# Mutating a nanobody against phosphoribosyl-ATP pyrophosphatase

The target was phosphoribosyl-ATP pyrophosphatase from Myxococcia.

Target sequence: MNRNMEILDRLYEIITARRDERPSGSYVVSLLDGGWDEMAAKVREEAEEVAQAARDEGDDALAHEVADLLFHVWVMMVSRGVPPSAVFAKLEERFGVGGLEEKASRTGEPSQARGQSRSD

Starting nanobody, numbered sequentially along the chain: EVQLLESGGGEVQPGGSLRLSCAASGFLLVLSAMSWYRQAPGKQREWVSTILHDGSTNYAESVKGRFTISRDNAKNTLYLQMSSLRAEDTAVYYCAKLRMVSWWSTDVGGPSYWGQGTLVTVKP

This is the structural model for those sequences.
């Protein structure tokens, strides 16, 4: 398993646990309770901060803002029950996964089995 | 773009009251930790009060019981209600947006954005 994909699945699991456990003072719970308008507004805010960091700030600041954007998008995904794998499948479609792997996927199996992805 | 605009300062007599406002744009105040600071002439800027995204509040000892921090999330506006004002409360008051430190808690860092300030003068 690619270590970078594992962290995105782990992020989803942690956010789900916060939704279910509702610990006091949780920022995740505050986002979810704010509803779609507040979650969407926060995603737009973080996207603007990514753009500003890319234009005007250093690499570490850009990575920080991209992580914050991903986190806030993941909160919306958890709210809808859409797993990270659905997003990865959409990206694989756009990369033109080869015909043989696509045919295997149509028969129930896995372009993922075709190779060891690296988290690098 | 994050912007913070304070208003509501002015002159008052000792024992009087003022309400300061801080209009926020470019971010959601309801999902943010916000503070008031003040700076008297010739002094360092000092912390006055904080409100966290979960609504919890904290105050400097010198203002506890006299000042109340609050917010109106629909107007995206932070407030400081000041009462029983004293000469030593004379200062420029600033609102500040605090850095988020953790996605999982109310932990916050120091101020990342400041307003331009509003002057409060308590007459001798």
């Amino acid at each position: 398993m690619n270590r970078n994909m594992e962290i995105l699945d782990r992020l989803y699991e942690i956010i789900t646990a916060r939704r279910d456990e509702r610990p006091s003072g949780s920022y995740v719970v505050s986002l979810l309770d704010g509803g779609w308008d507040e979650m969407a507004a926060k995603v737009r805010e973080e996207a603007e901060e990514v753009a500003q960091a890319a234009r005007d700030e250093g690499d570490d600041a850009l990575a920080h803002e991209v992580a914050d954007l991903l986190f806030h998008v993941w909160v919306m995904m958890v709210s809808r029950g859409v797993p990270p794998s659905a997003v990865f499948a959409k990206l694989e479609e756009r990369f033109g996964v080869g015909g043989l792997e696509e045919k295997a996927s149509r028969t129930g199996e896995p372009s993922q089995a075709r190779g060891q992805s690296r988290s690098d | 773009e994050v912007q913070l605009l304070e208003s509501g300062g002015g002159e008052v007599q000792p024992g009087g009251s003022l309400r300061l406002s801080c209009a926020a744009s470019g971010f959601l105040l309801v999902l943010s930790a916000m503070s008031w600071y003040r700076q008297a002439p010739g002094k360092q800027r000092e912390w006055v009060s904080t409100i966290l995204h979960d609504g919890s509040t904290n105050y400097a000892e010198s203002v506890k019981g006299r000042f109340t921090i609050s917010r109106d999330n629909a107007k995206n506006t932070l407030y400081l209600q000041m009462s029983s004002l004293r000469a030593e409360d004379t200062a420029v008051y600033y609102c500040a947006k605090l850095r988020m430190v953790s996605w999982w808690s109310t932990d916050v860092g120091g101020p990342s954005y400041w307003g331009q300030g509003t002057l409060v003068t308590v007459k001798p």

All structures and binding effects here are model predictions, and experiments might show something different.

## 1. Positions 31, 54 and 105

The first variant changed the nanobody's leucine 31 to glutamine, aspartate 54 to methionine and serine 105 to aspartate. Leu31, in CDR1, had rested against target Tyr27, Ser30, Leu31 and Lys42. Asp54, in CDR2, had touched target Gly25, while Ser105, in CDR3, had no steady partner.

The variant underperformed in silico, so the starting design remained the template, the running best on which each variant was built. No reliable pose emerged, but polar glutamine may have suited a partly hydrophobic patch poorly.

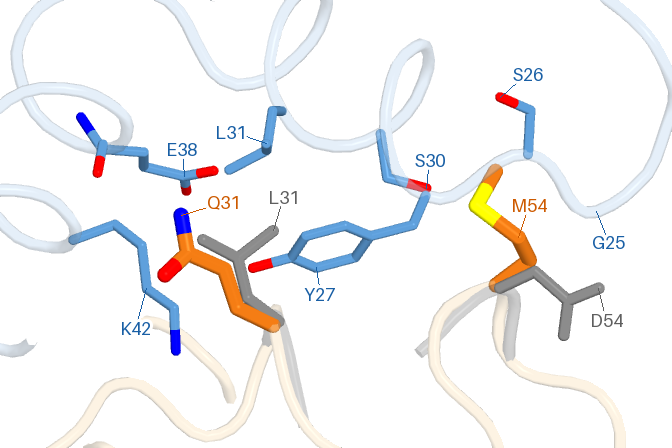
Leucine 31 to glutamine and aspartate 54 to methionine, overlaid on the template's pose near target Gly25, Tyr27 and Lys42, with old side chains gray, new ones orange and target residues blue. Each close-up shows one of several predicted models, with close polar atoms joined by dashes; some don't hold up in repeat predictions, and the text doesn't count them.

## 2. Positions 100 and 103

In CDR3, the mutations were methionine 100 to tyrosine and tryptophan 103 to valine. Met100 had touched target Tyr27, and Trp103 had lain against target Leu11, Ala67 and Phe71 while hydrogen-bonding to Asp68.

The modelled interface deteriorated. The binder could not be placed confidently, although valine's inability to supply a broad ring or side-chain hydrogen bond offered a plausible cause.

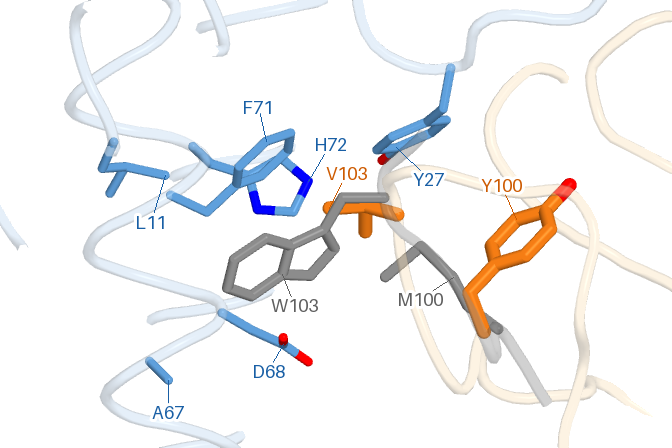
Tryptophan 103 to valine and methionine 100 to tyrosine, with target Tyr27, Asp68 and Phe71.

## 3. Positions 31 and 103

Leucine 31 to phenylalanine, beside target Tyr27 and Lys42, was paired with tryptophan 103 to serine, at the contact with target Asp68 and Phe71.

This pair underperformed in silico and gave no trustworthy pose. Small, polar serine probably left hydrophobic surface uncovered, though phenylalanine may also have contributed.

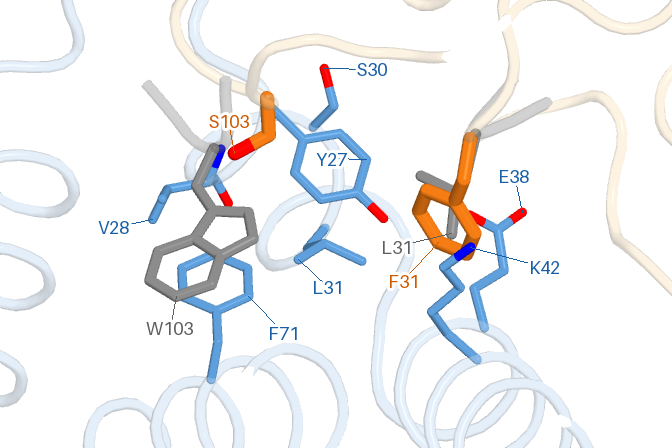
Tryptophan 103 to serine and leucine 31 to phenylalanine, overlaid on the template's pose near target Tyr27, Lys42 and Phe71.

## 4. Positions 105 and 106

This variant combined serine 105 to tyrosine with threonine 106 to glutamine. Of the old residues, only Thr106 had a steady contact, with Gly25 in a target loop.

The modelled interface deteriorated, and the new contacts were uncertain. Two larger side chains may have been hard to accommodate near that loop.

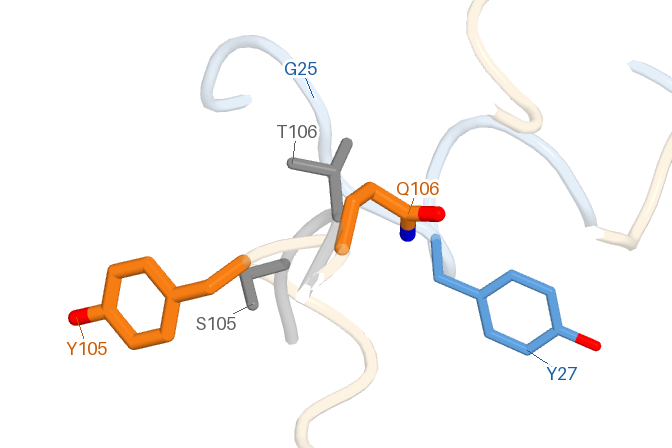
Serine 105 to tyrosine and threonine 106 to glutamine, overlaid on the template's pose near target Gly25 and Tyr27.

## 5. Positions 104 and 106

Tryptophan 104 to glutamate came with threonine 106 to histidine. Trp104 had nestled among the target's helical residues Leu11, Ile14, Ile15, Arg18, Val28 and Phe71, and Thr106 had met target Gly25.

In silico, the variant underperformed. No dependable pose was found, but burying a carboxylate in this mostly hydrophobic pocket was probably costly, even with Arg18 nearby.

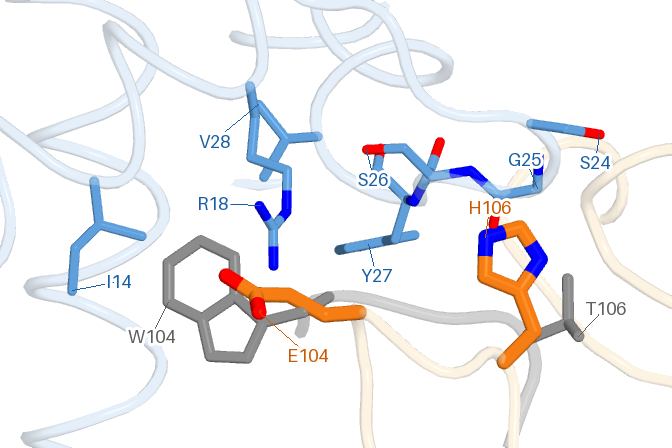
Tryptophan 104 to glutamate and threonine 106 to histidine, overlaid on the template's pose near target Ile14, Arg18 and Gly25.

## 6. Positions 100 and 103

Methionine 100 to phenylalanine altered the contact with target Tyr27, and tryptophan 103 to phenylalanine the one with target Leu11, Ala67, Asp68 and Phe71.

The modelled interface deteriorated, leaving the binder's placement unresolved. Phenylalanine could not donate a hydrogen bond to Asp68, so a ring alone may have been insufficient at 103, although the mutation at 100 could equally have been responsible.

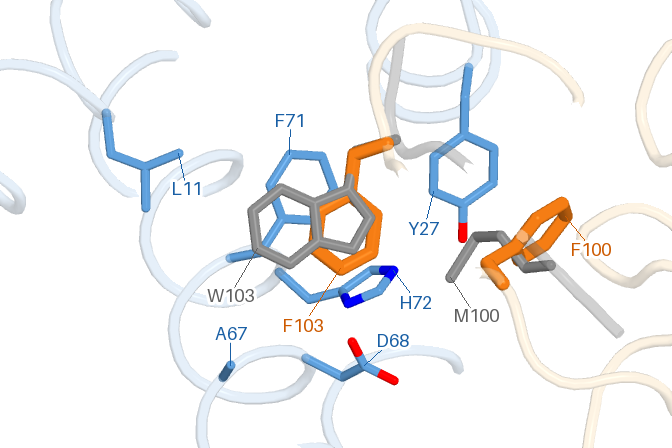
Tryptophan 103 and methionine 100 each to phenylalanine, with target Tyr27, Asp68 and Phe71.

## 7. Positions 28 and 30

CDR1 received leucine 28 to tyrosine and valine 30 to isoleucine. Leu28 had leaned on target Glu38 and Ala41, whereas Val30 had only grazed Glu38.

The result underperformed in silico, without a credible pose. Tyrosine was perhaps too bulky against this target helix.

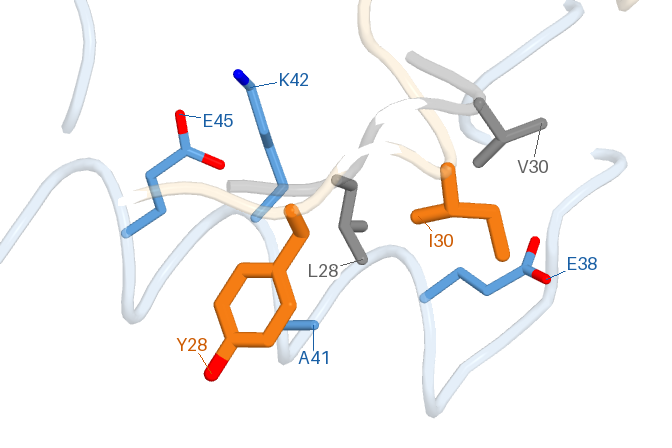
Leucine 28 to tyrosine and valine 30 to isoleucine, with target Glu38, Ala41, Lys42 and Glu45.

## 8. Positions 53 and 106

Histidine 53 to valine was paired with threonine 106 to isoleucine. His53, in CDR2, had touched target Tyr27 and hydrogen-bonded to the backbone of Gly25, the target residue that Thr106 also contacted.

The modelled interface improved, and this variant became the template. Val53 still met Tyr27, while Ile106 touched both target residues and formed a backbone-to-backbone hydrogen bond with Gly25. Binder Leu31 lost its contact with target Ser30. Extra hydrophobic packing around the Tyr27 ring may have helped, but neither mutation was tested alone.

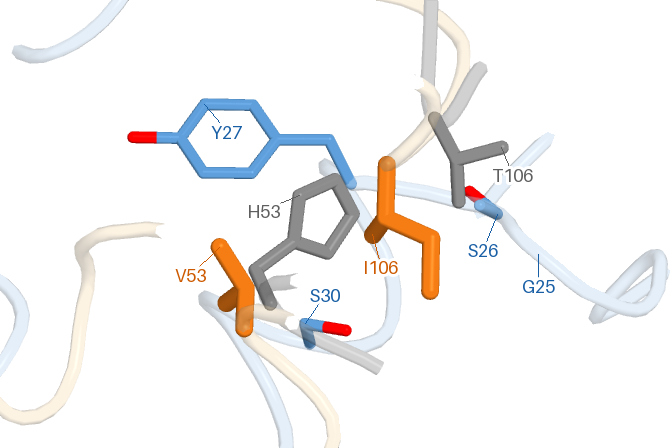
Histidine 53 to valine and threonine 106 to isoleucine, with target Gly25 and Tyr27.

## 9. Positions 27, 31 and 104

The mutations were phenylalanine 27 to tyrosine, leucine 31 to arginine and tryptophan 104 to tyrosine. In the template, binder Phe27 had touched target Glu45, binder Leu31 had met target Leu31, Glu38 and Lys42, and Trp104 had filled the hydrophobic pocket.

The modelled interface deteriorated sharply, and no pose was convincing. Arginine may have been repelled by Lys42, or tyrosine's hydroxyl may have been poorly tolerated in the pocket.

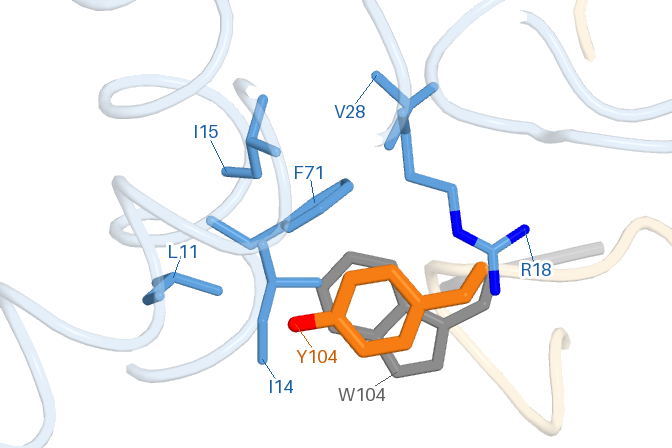
Tryptophan 104 to tyrosine, with target Leu11, Ile14, Ile15, Val28 and Phe71.

## 10. Positions 52, 53 and 104

Leucine 52 to threonine accompanied valine 53 to histidine and tryptophan 104 to phenylalanine. Leu52 had lacked a steady partner, Val53 had touched target Tyr27, and Trp104 had occupied the pocket around target Ile14 and Val28.

This variant outperformed the template in silico and replaced it. Phe104 kept the same pocket contacts, the restored His53 hydrogen-bonded to the backbones of target Gly25 and Tyr27, and Thr52 made no steady contact. Binder Leu31 regained target Tyr27 and Ser30.

Against these gains, Ile106 lost its contacts with target Gly25, Leu28 lost a backbone hydrogen bond to target Glu45, and binder Lys97 approached the like charge of target Lys42. A compact nonpolar ring and histidine's hydrogen bonds plausibly outweighed those costs, though their shares could not be separated.

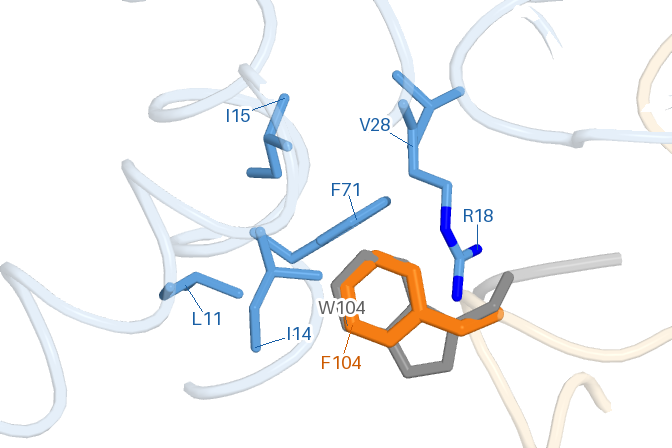
Tryptophan 104 to phenylalanine, with target Leu11, Ile14, Ile15, Val28 and Phe71.

## 11. Positions 26 and 100

Glycine 26 to lysine was combined with methionine 100 to tryptophan. Gly26 had just brushed target Glu45, and Met100 had rested on target Tyr27.

The combination underperformed in silico. Lys26 found no steady partner, and Trp100 lay against target His64 instead of Tyr27. Binder Val101 picked up Tyr27, and binder Arg99 gained salt bridges to target Glu57 and Glu65, so the contacts did not readily explain the decline.

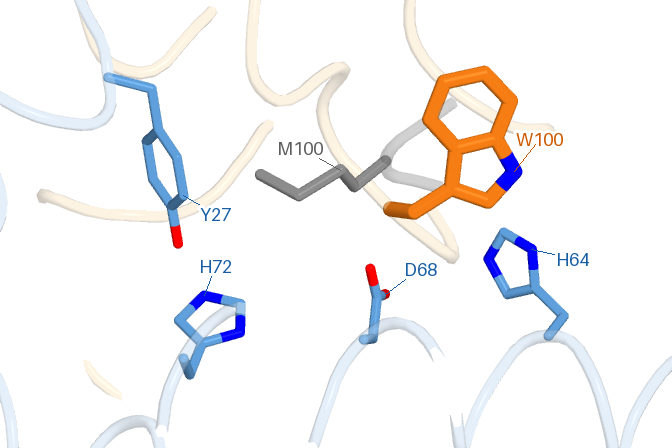
Methionine 100 to tryptophan, with target Tyr27, His64, Asp68 and His72.

## 12. Positions 97 and 113

Next came lysine 97 to histidine and tyrosine 113 to glutamate. Lys97 had formed a salt bridge with target Glu45, close to Lys42, and Tyr113 had lightly touched target Glu49 and Gln52.

The variant underperformed by a wide margin in silico and could not be positioned reliably. Removing a positive charge and adding a negative one probably suited this glutamate-rich stretch poorly.

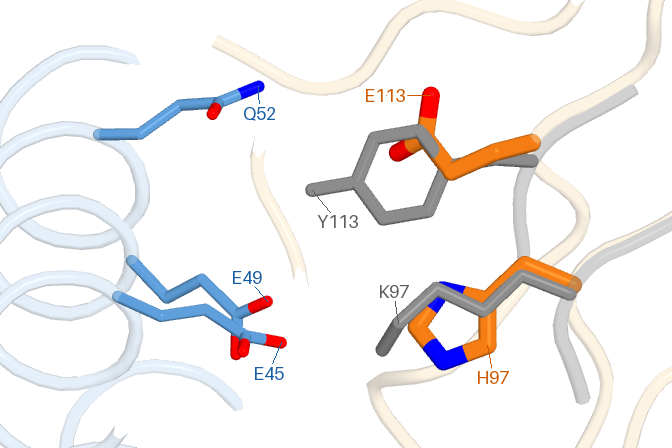
Lysine 97 to histidine and tyrosine 113 to glutamate, overlaid on the template's pose near target Glu45, Glu49 and Gln52.

## 13. Positions 28, 31 and 104

This variant carried leucine 28 to arginine, leucine 31 to tryptophan and phenylalanine 104 to glutamate. The old residues had respectively contacted target Glu38 and Ala41, the patch around target Tyr27, and the hydrophobic pocket.

The modelled interface deteriorated greatly, with no dependable pose. As in variant 5, a charge in the pocket was a likely cause, although either CDR1 mutation could have added to the loss.

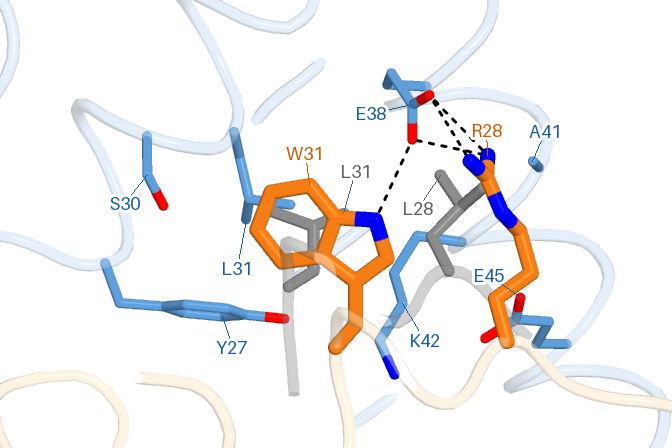
Leucine 31 to tryptophan and leucine 28 to arginine, with target Tyr27, Glu38, Ala41 and Lys42.

## 14. Positions 31 and 100

Leucine 31 to phenylalanine was joined by methionine 100 to tyrosine. Both old residues had touched target Tyr27, and the leucine had also met target Ser30, Leu31 and Lys42.

In silico, the pair underperformed severely. Phe31 kept those contacts and added target Glu38, and binder Asp54 regained target Gly25, but Tyr100 had no steady partner. Losing methionine's packing may have mattered, as may the extra bulk at 31.

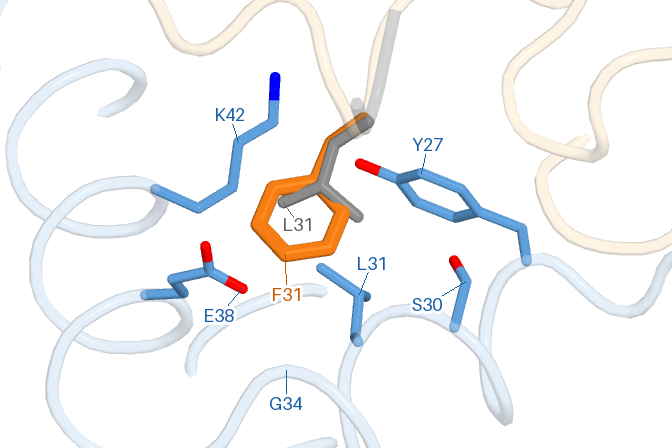
Leucine 31 to phenylalanine, with target Tyr27, Ser30, Leu31, Glu38 and Lys42.

## 15. Positions 100, 103 and 113

CDR3 received methionine 100 to valine, tryptophan 103 to serine and tyrosine 113 to tryptophan. Met100 had met target Tyr27, Trp103 had engaged the site around target Asp68 and Phe71, and Tyr113 had skimmed target Glu49 and Gln52.

A large deterioration of the modelled interface followed, and the pose was uncertain. Every variant lacking Trp103 had fared poorly, suggesting that its ring and hydrogen bond mattered, although it was never mutated alone.

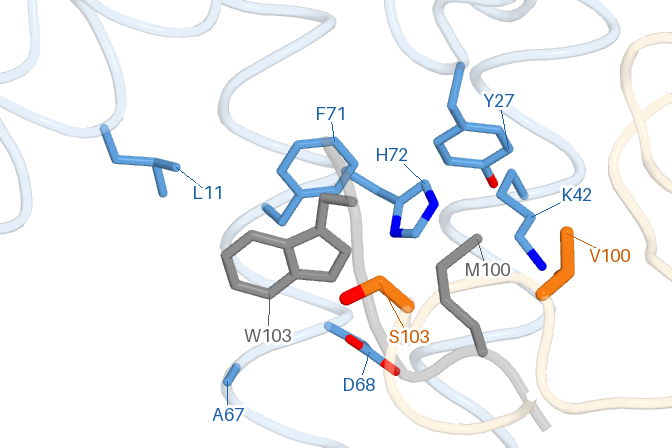
Tryptophan 103 to serine and methionine 100 to valine, overlaid on the template's pose near target Tyr27, Asp68 and Phe71.

## 16. Positions 30 and 97

Valine 30 to aspartate came with lysine 97 to arginine. Val30 had grazed target Glu38, and Lys97 had paired with target Glu45.

The modelled interface was essentially unchanged in quality, so the template was kept. Arg97 formed salt bridges with target Glu45 and Glu49 while staying near Lys42, and binder Asp54 touched target Gly25. Asp30, however, put a negative charge beside Glu38, so attraction and repulsion may have cancelled.

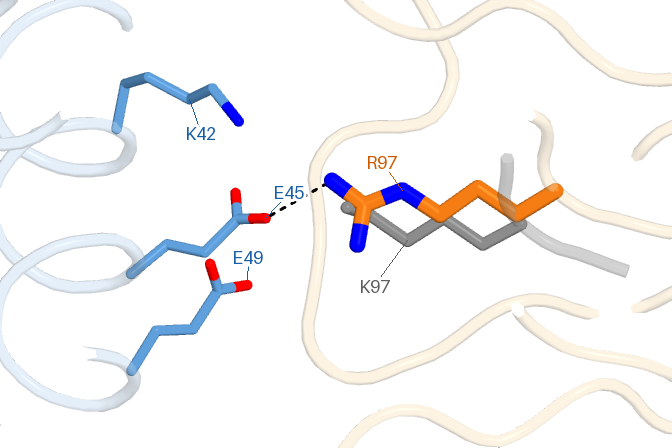
Lysine 97 to arginine, with target Lys42, Glu45 and Glu49.

## 17. Positions 30 and 105

Valine 30 to lysine was paired with serine 105 to glycine. Val30 had made only glancing contact with target Glu38, and Ser105 had no steady partner.

The modelled interface improved, and both mutations were kept. Lys30 lay against Glu38 and formed a salt bridge with it, while Gly105 made no steady contact. Binder Asp54 gained target Gly25 and Met100 gained target His72, whereas Leu28 lost target Ala41. Charge pairing was a likely reason, consistent with variant 16, though glycine may also have let CDR3 settle differently.

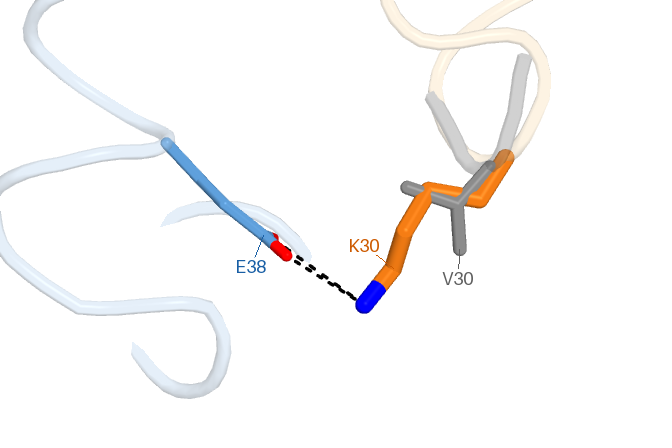
Valine 30 to lysine, with target Glu38.

## What the predictions favored

Variant 17 was the best overall. It far outperformed the start in silico, and its interface was predicted with moderate confidence. It carried valine 30 to lysine, leucine 52 to threonine, tryptophan 104 to phenylalanine, serine 105 to glycine and threonine 106 to isoleucine.

Final sequence: EVQLLESGGGEVQPGGSLRLSCAASGFLLKLSAMSWYRQAPGKQREWVSTITHDGSTNYAESVKGRFTISRDNAKNTLYLQMSSLRAEDTAVYYCAKLRMVSWFGIDVGGPSYWGQGTLVTVKP

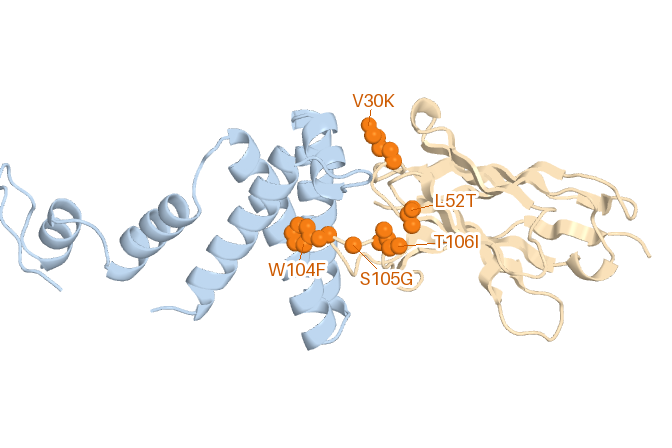
The final complex, with the target pale blue, the binder pale orange and side chains that differ from the start as orange spheres.

The predictions favored two aromatic anchors in the binder: Phe104 in the target's hydrophobic pocket, and Trp103 against target Leu11, Ala67 and Phe71, with a hydrogen bond to Asp68. Around target Tyr27, they favored the binder's nonaromatic, hydrophobic Leu31 and Met100, together with His53 bonding to the target backbone. Along the target's acidic surface they favored positive side chains, with binder Lys30 facing Glu38, Lys97 facing Glu45 and Glu49, and Arg99 facing Glu65.

Because mutations always came in groups, these single-position lessons remained inferences. With that caution, the predictions argued against replacing Trp103, placing glutamate or tyrosine at 104, putting aromatic rings at 31 or 100, making 31 polar, and setting acidic side chains opposite the target's glutamates.